The target is a bacterial ABM domain-containing protein.

Target sequence: MNEAIEVVIFKAKAGVSDEQLRTAALAVTPILGKMPGFISREFGISENGRYIDVVHWKDLPSAKAAAEKVMDIPKCGEFFGLIDQNQMQFMHFTKVA

Starting minibinder sequence: HEESSEESEGESEELREIIEELEQAINKLIMQLIALKYLLRKAEKADEASGGGDPSISRIIKKLQKAISKVEKMKKETERRLEEAKRRLRQ

Backbone model:
């Protein structure tokens, strides 16, 4: 199976500061690092406050299994609760290069 | 033969568009479940701190459990439709 690239692009909810968002996002990295198939994570922000969260997984089943497990992890819920889900894209890609 | 190939490519493109829509729908349902389960855990902690006697917390917990069950059912059905669409694309 090919590597999977998991991408979330989003705006934070009204009233959430960049520092609050960054702190919550950073708390999630070590949790993902313990999940089967985790390879790497990159977390970024544009000049207009749009965030990108890119996670590389061994394969698509690993990414999907991790998504199921994060539902039960409080720190992950804290991070995702800061996302404005009306201004969010969540997609998976197969790495081709 | 070329007309058949063009119809097959047209059907495959429609299936790929349907698959993309279903994957996006599943991802949105996942995000909804993450938020709902986080709220449920917060409500359960508040219930434990109150000794389990606050009816308004109990009502919130029941509403969140019902919403989670509904979204989980929607996610399973959407996943079934996704697998069916993928199966058709491979044929």
């Amino acid at each position: 199976m090919n590597e999977a690239i998991e991408v979330v692009i989003f705006k934070a909810k009204a009233g959430v500061s960049d520092e609050q968002l960054r702190t919550a996002a950073l708390a999630v990295t070590p949790i993902l690092g313990k999940m089967p198939g985790f390879i790497s994570r990159e977390f970024g922000i544009s000049e207009n406050g749009r965030y990108i969260d890119v996670v590389h997984w061994k394969d698509l089943p690993s990414a999907k299994a991790a998504a199921e497990k994060v539902m039960d992890i409080p720190k992950c819920g804290e991070f995702f609760g800061l996302i404005d889900q009306n201004q969010m894209q969540f997609m998976h890609f197969t790495k081709v290069a | 033969h070329e007309e058949s190939s063009e119809e097959s490519e047209g059907e495959s493109e429609e299936l790929r568009e349907i698959i993309e829509e279903l994957e996006q729908a599943i991802n949105k349902l996942i995000m909804q479940l993450i938020a709902l389960k986080y709220l449920l855990r917060k409500a359960e902690k508040a219930d434990e701190a109150s000794g389990g006697g606050d009816p308004s917390i109990s009502r919130i917990i029941k509403k969140l459990q019902k919403a989670i069950s509904k979204v989980e059912k929607m996610k399973k059905e959407t996943e079934r439709r996704l697998e069916e669409a993928k199966r058709r694309l491979r044929q």

All structures here are predictions, and every outcome is computed from their interfaces rather than measured.

The first mutant, K37R in binder helix 1, is predicted to be harmful. In the starting design, which is our baseline, K37 lies against target M71 and forms a salt bridge with target D72. Arginine keeps the charge, yet the complex no longer settles into a reliable pose. Its broader guanidinium group may fit poorly here, and lysine stays.

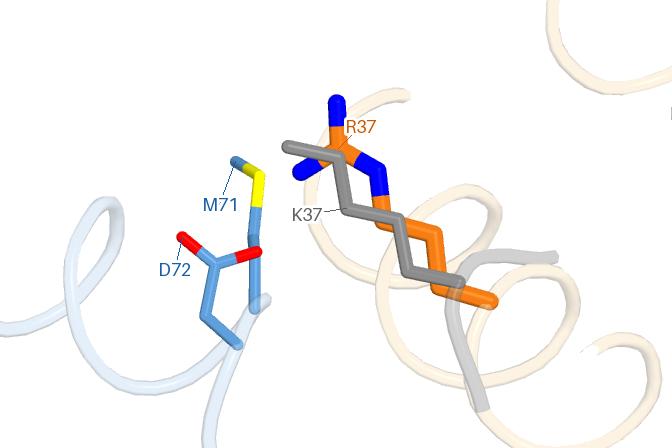
Binder K37R beside target M71 and D72, with the old side chain in gray, the new one in orange and target residues in blue. Throughout, dashed lines are the polar contacts of just the one model drawn; only those that persist from model to model count as bonds in the text.

With E23D and Y38K together in helix 1, the modelled interface improves. E23 has no persistent partner, whereas the shorter D23 forms a salt bridge with target K64. Y38 rests on target G77 and E78, while K38 only grazes those residues and G81. Binder M31 also picks up packing against target Q85. The salt bridge is a plausible source of the gain, but the substitutions are not separated here, and both enter the baseline.

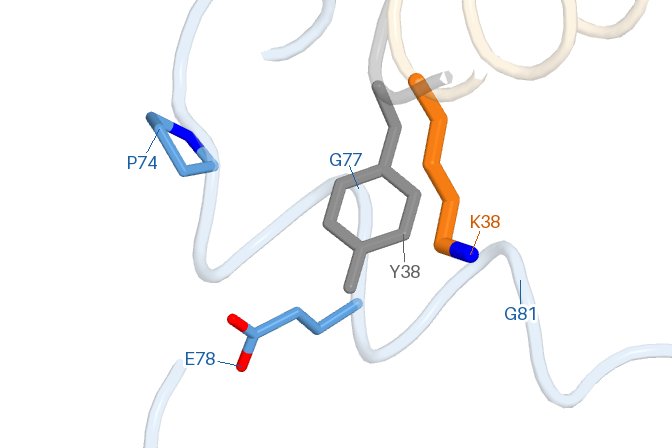
Binder Y38K near target P74, G77, E78 and G81.

Combining Q24G, M31I and R41L, all in helix 1, is computed to be strongly unfavorable. Q24 has no stable contact to lose. M31, however, packs against target F80, Q85, M88 and F90, with a backbone hydrogen bond to Q85, and R41 touches target P74 and hydrogen-bonds to the M71 backbone. The mutant has no dependable docking arrangement, so I cannot apportion the damage from it alone. None of the substitutions is kept.

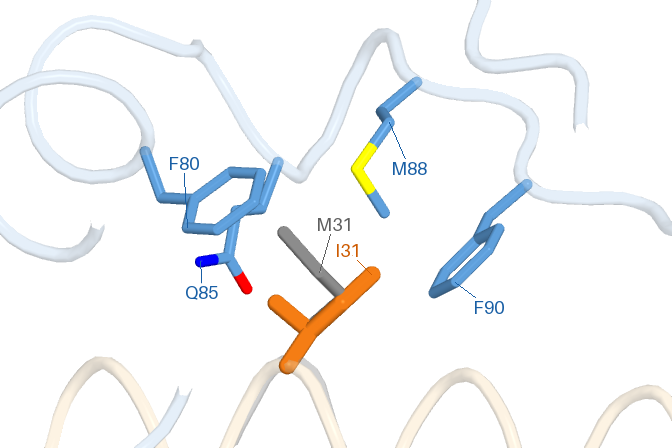
Binder M31I, laid onto the earlier design's pose, with target F80, Q85, M88 and F90.

N27F, in helix 1, is predicted to be deleterious. The asparagine lies against F90 in a target strand and hydrogen-bonds to its backbone. Phenylalanine packs on target M88 and F90 but cannot make that bond. Binder M31 and I34 gain contacts with target I83 and G77 respectively, but M31 loses target F90 and its bond to Q85, and binder R41 loses its bond to target M71. I suspect the bulky ring shifts the helix.

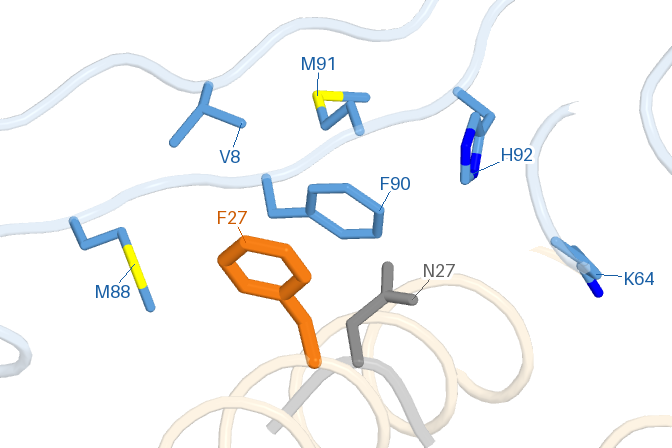
Binder N27F among target V8, K64, M88, F90, M91 and H92.

The modelled interface deteriorates sharply with N27D, and no convincing pose remains. Aspartate is nearly the same shape as asparagine, but it swaps the amide's hydrogen-bond donor for a negative charge. Holding a carboxylate against the backbone and ring of target F90 is probably costly, so N27 stays.

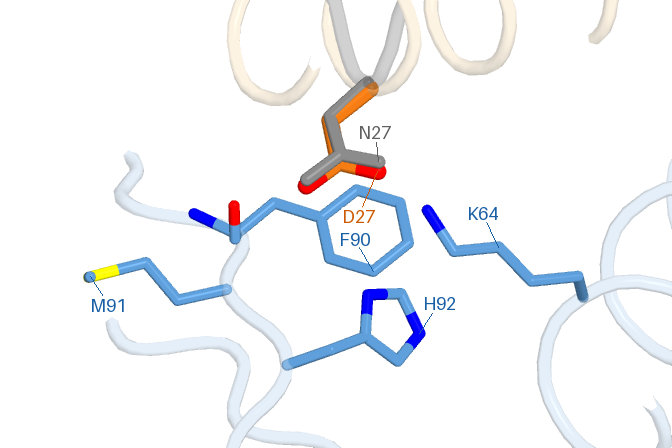
Binder N27D, superimposed on the earlier design's pose, with target K64, F90, M91 and H92.

L33K, also in helix 1, is predicted to be very harmful. Leucine makes a hydrophobic contact with M71 on a target helix, and with lysine the binder cannot be placed with any certainty. The likely trouble is a charged group where the methionine wants a nonpolar neighbor.

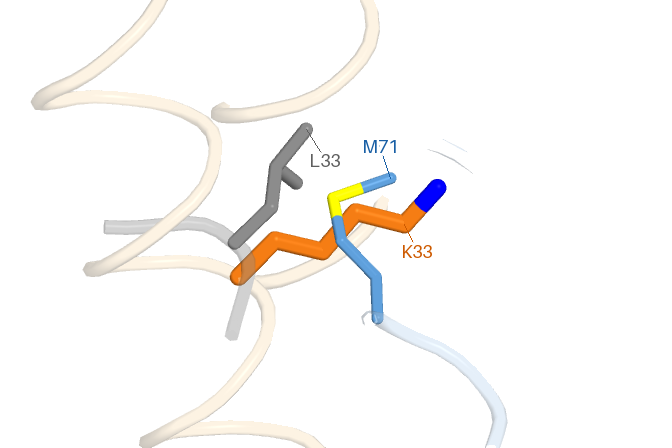
Binder L33K next to target M71.

On its own, R41L is computed to be highly unfavorable, leaving the binding mode unresolved. Leucine might in principle pack against target P74, but it has neither the reach nor the donor groups for arginine's bond to the target M71 backbone. This substitution alone would be enough to account for the earlier triple mutant's result, which therefore says little about Q24G or M31I.

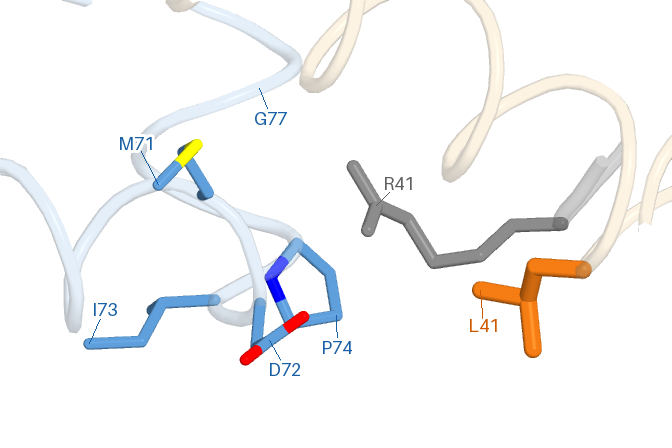
Binder R41L with target M71, D72, I73, P74 and G77.

L33Q is predicted to be severely deleterious. Again the leucine's contact with target M71 gives way to an ill-defined complex. Glutamine is uncharged, so lysine's charge is unlikely to be the whole story, and polarity itself seems unwelcome here. The baseline keeps L33.

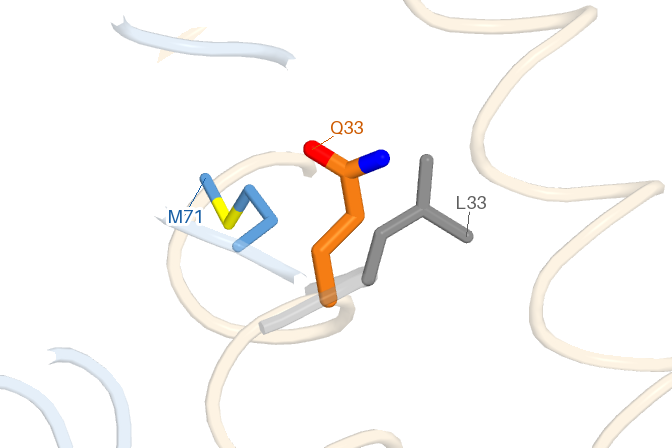
Binder L33Q next to target M71.

With N27Y, the modelled interface deteriorates. Like phenylalanine, tyrosine packs against target M88 and F90 and gives up asparagine's bond to the F90 backbone. The bonds from binder M31 to target Q85 and from binder R41 to target M71 vanish again too. Both rings thus disturb contacts well along the helix, which suggests there is too little room for them.

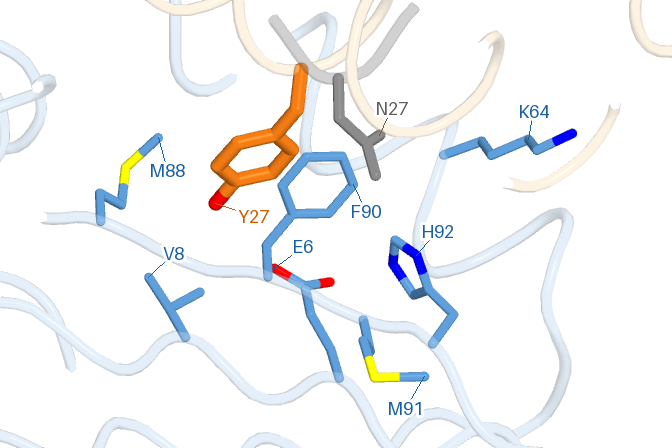
Binder N27Y among target E6, V8, K64, M88, F90, M91 and H92.

The mutant carrying I34V and R41I in helix 1 and K75R in helix 2 is computed to be strongly unfavorable. In the baseline, I34 packs against target M71 and F80, R41 bonds to the target backbone, and K75 pairs with target E68. No trustworthy pose survives to show what replaces these contacts. After R41L, another aliphatic residue at 41 is the obvious suspect, but the other substitutions are not tested alone.

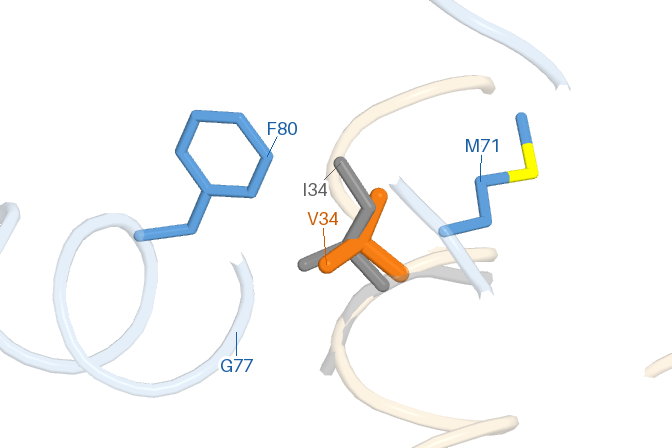
Binder I34V with target M71, G77 and F80.

K28I, M31I and L39D, together in helix 1, are predicted to be beneficial. Positions 28 and 39 make no consistent target contact before or after. I31 keeps methionine's packing against target F80, Q85, M88 and F90, although the backbone bond to Q85 goes. A compact, less flexible side chain may suit this largely hydrophobic patch, but the contacts do not explain the gain or single out its source. All three pass into the baseline.

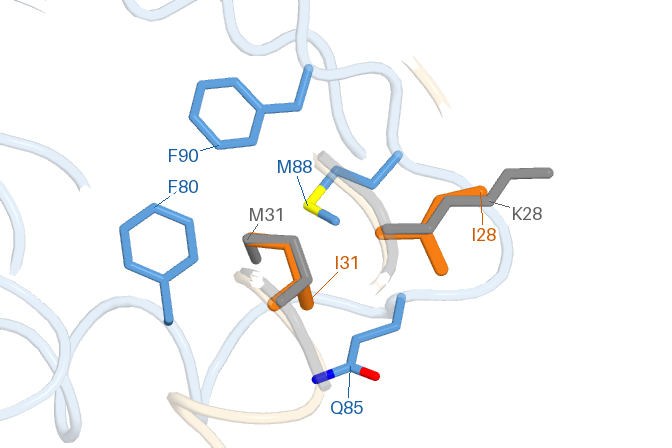
Binder M31I and K28I with target F80, Q85, M88 and F90.

Retested on this baseline, K37R is predicted to be very harmful. Lysine's packing on target M71 and salt bridge to D72 are once more replaced by an uncertain pose. Seeing this in two backgrounds strengthens the inference that side-chain shape matters here as well as charge.

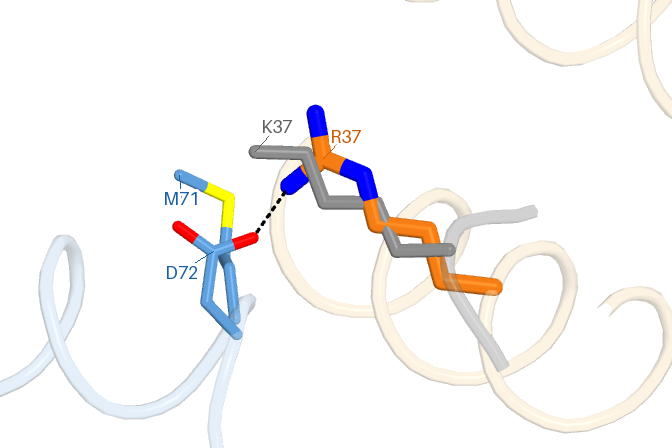
Binder K37R in the newer background, beside target M71 and D72.

The pair N27G and E44R, both in helix 1, is predicted to be neutral. Glycine drops the bond to target F90 and only brushes M88 and F90, while position 44 stays out of contact. Binder D23 leaves target K64 to pack against H92 and hydrogen-bond to its side chain and backbone, and binder I31 loses target Q85 and F90. The new bonds may offset the losses, so N27 looks dispensable in this combination. The baseline is unchanged.

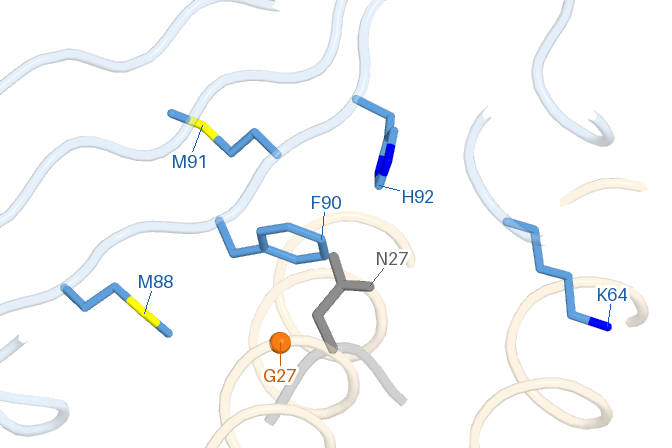
Binder N27G with target K64, M88, F90, M91 and H92.

I34G, in helix 1, is computed to be favorable. Isoleucine packs against target M71 and F80, whereas glycine makes only glancing contact with these and G77. Binder K37 and R41 lose their packing and backbone bond, respectively, to target M71. The gains lie toward the binder's N-terminus: E20 meets target M91, Q24 hydrogen-bonds to the target F90 backbone, and I28 packs against target M88. Glycine usually destabilizes a helix, but removing bulk here probably lets this one settle closer to the target strand. G34 joins the baseline.

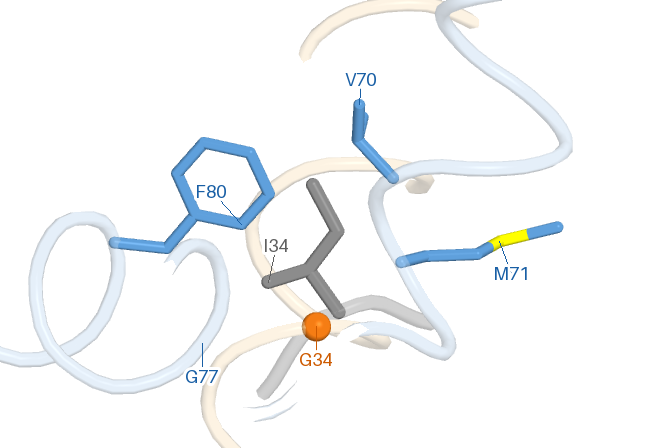
Binder I34G with target V70, M71, G77 and F80.

Taken together, D23N, Q32N and L33M in helix 1 are predicted to be harmless, though no improvement. Each preserves a partner. N23 hydrogen-bonds to target K64 in place of the salt bridge, N32 touches Q85 in a target loop as glutamine does, and M33 still covers target M71. Tolerance of methionine, unlike lysine or glutamine, fits a need for a nonpolar residue at 33. These substitutions are not carried forward.

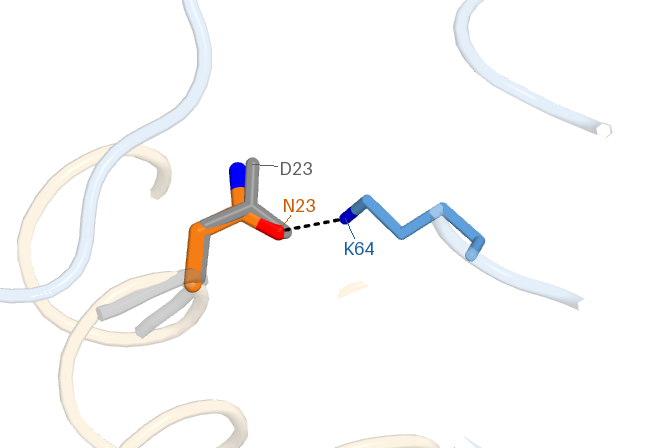
Binder D23N beside target K64.

The reversion I31M is computed to be unfavorable. Methionine still reaches target F80, M88 and F90, but it lacks isoleucine's contact with Q85. With position 31 changed alone, isoleucine is preferred in this background, perhaps because its branched shape fits the patch more snugly. That supports a part for M31I in the earlier gain, and I31 stays.

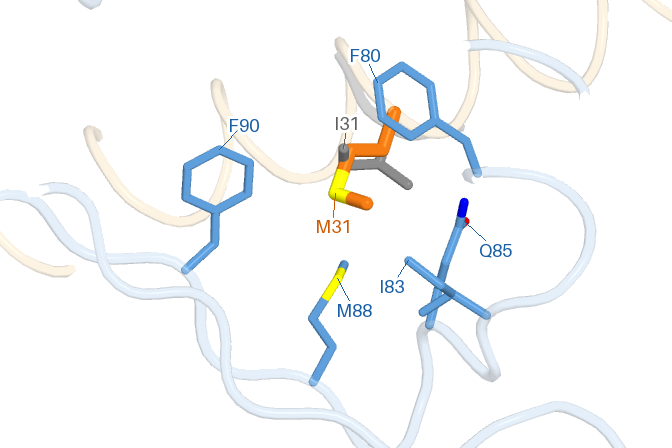
Binder I31M with target F80, I83, Q85, M88 and F90.

Restoring tyrosine with K38Y is predicted to be helpful. Lysine by now packs against target G77 and E78; tyrosine does the same and adds P74, while binder Q24 gains packing against target F90. A flat ring plausibly suits the shallow surface that a glycine leaves on the target helix. This hints that E23D drove the gain when paired with Y38K, although the background has since changed. Y38 returns to the baseline.

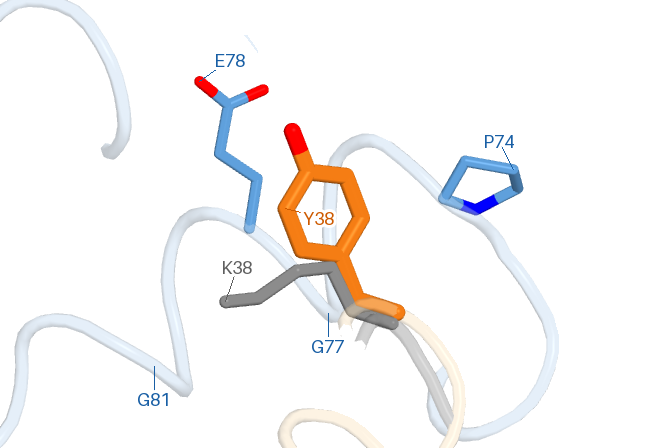
Binder K38Y with target P74, G77, E78 and G81.

E20A, in helix 1, is predicted to be neutral. Glutamate touches target M91 and alanine has no lasting contact, so this interaction at the rim of the site appears to contribute little. E20 is retained.

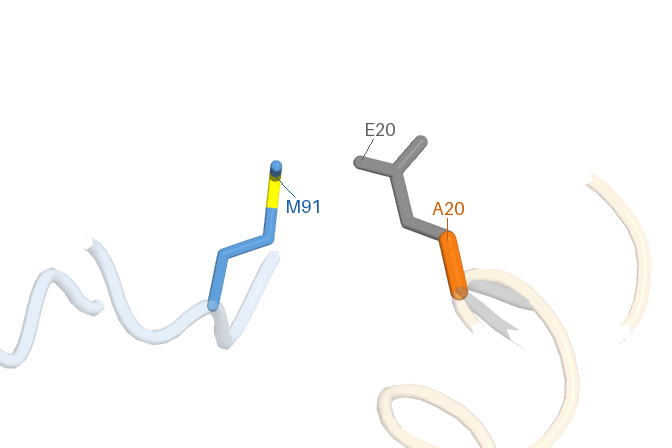
Binder E20A near target M91.

The best design overall is therefore the baseline reached with K38Y. It differs from the start by E23D, K28I, M31I, I34G and L39D, and its modelled interface is confidently placed and greatly improved.

Final sequence: HEESSEESEGESEELREIIEELDQAINILIIQLGALKYDLRKAEKADEASGGGDPSISRIIKKLQKAISKVEKMKKETERRLEEAKRRLRQ

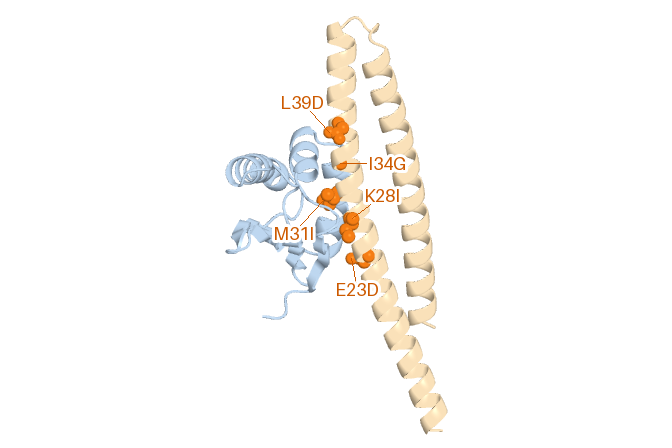
The whole final complex, with the target in pale blue, the binder in pale orange and side chains that differ from the start as orange spheres.

For this target, the predictions favor one binder helix laid across both the helical surface around M71 and F80 and the strand containing M88 and F90. Its center should be nonpolar. Binder I31 covers target F80, M88 and F90 and is preferred to methionine, with I28 against target M88 and A35 against target F80. Binder I30 rests on target A67 and M71, and position 33 needs a hydrophobic side chain for M71, either leucine or apparently methionine. At 34, glycine is favored over isoleucine, and at 38 tyrosine is favored over lysine for the surface formed by target P74, G77 and E78.

Polar contacts flank this center. At one end, binder Q24 and N27 hydrogen-bond to the target F90 backbone, and D23 and N27 engage target K64, though asparagine at 23 and glycine at 27 are tolerated in combination mutants. At the other, binder K37 pairs with target D72, and R41 packs on P74 and bonds to the backbone, now at D72. Helix 2 adds a salt bridge from K75 to target E68, but also leaves binder E79 near that same negative charge, an untested possible repulsion.

The predictions argue against aromatic rings or aspartate at binder position 27, lysine or glutamine at 33, arginine at 37, and aliphatic replacements for R41.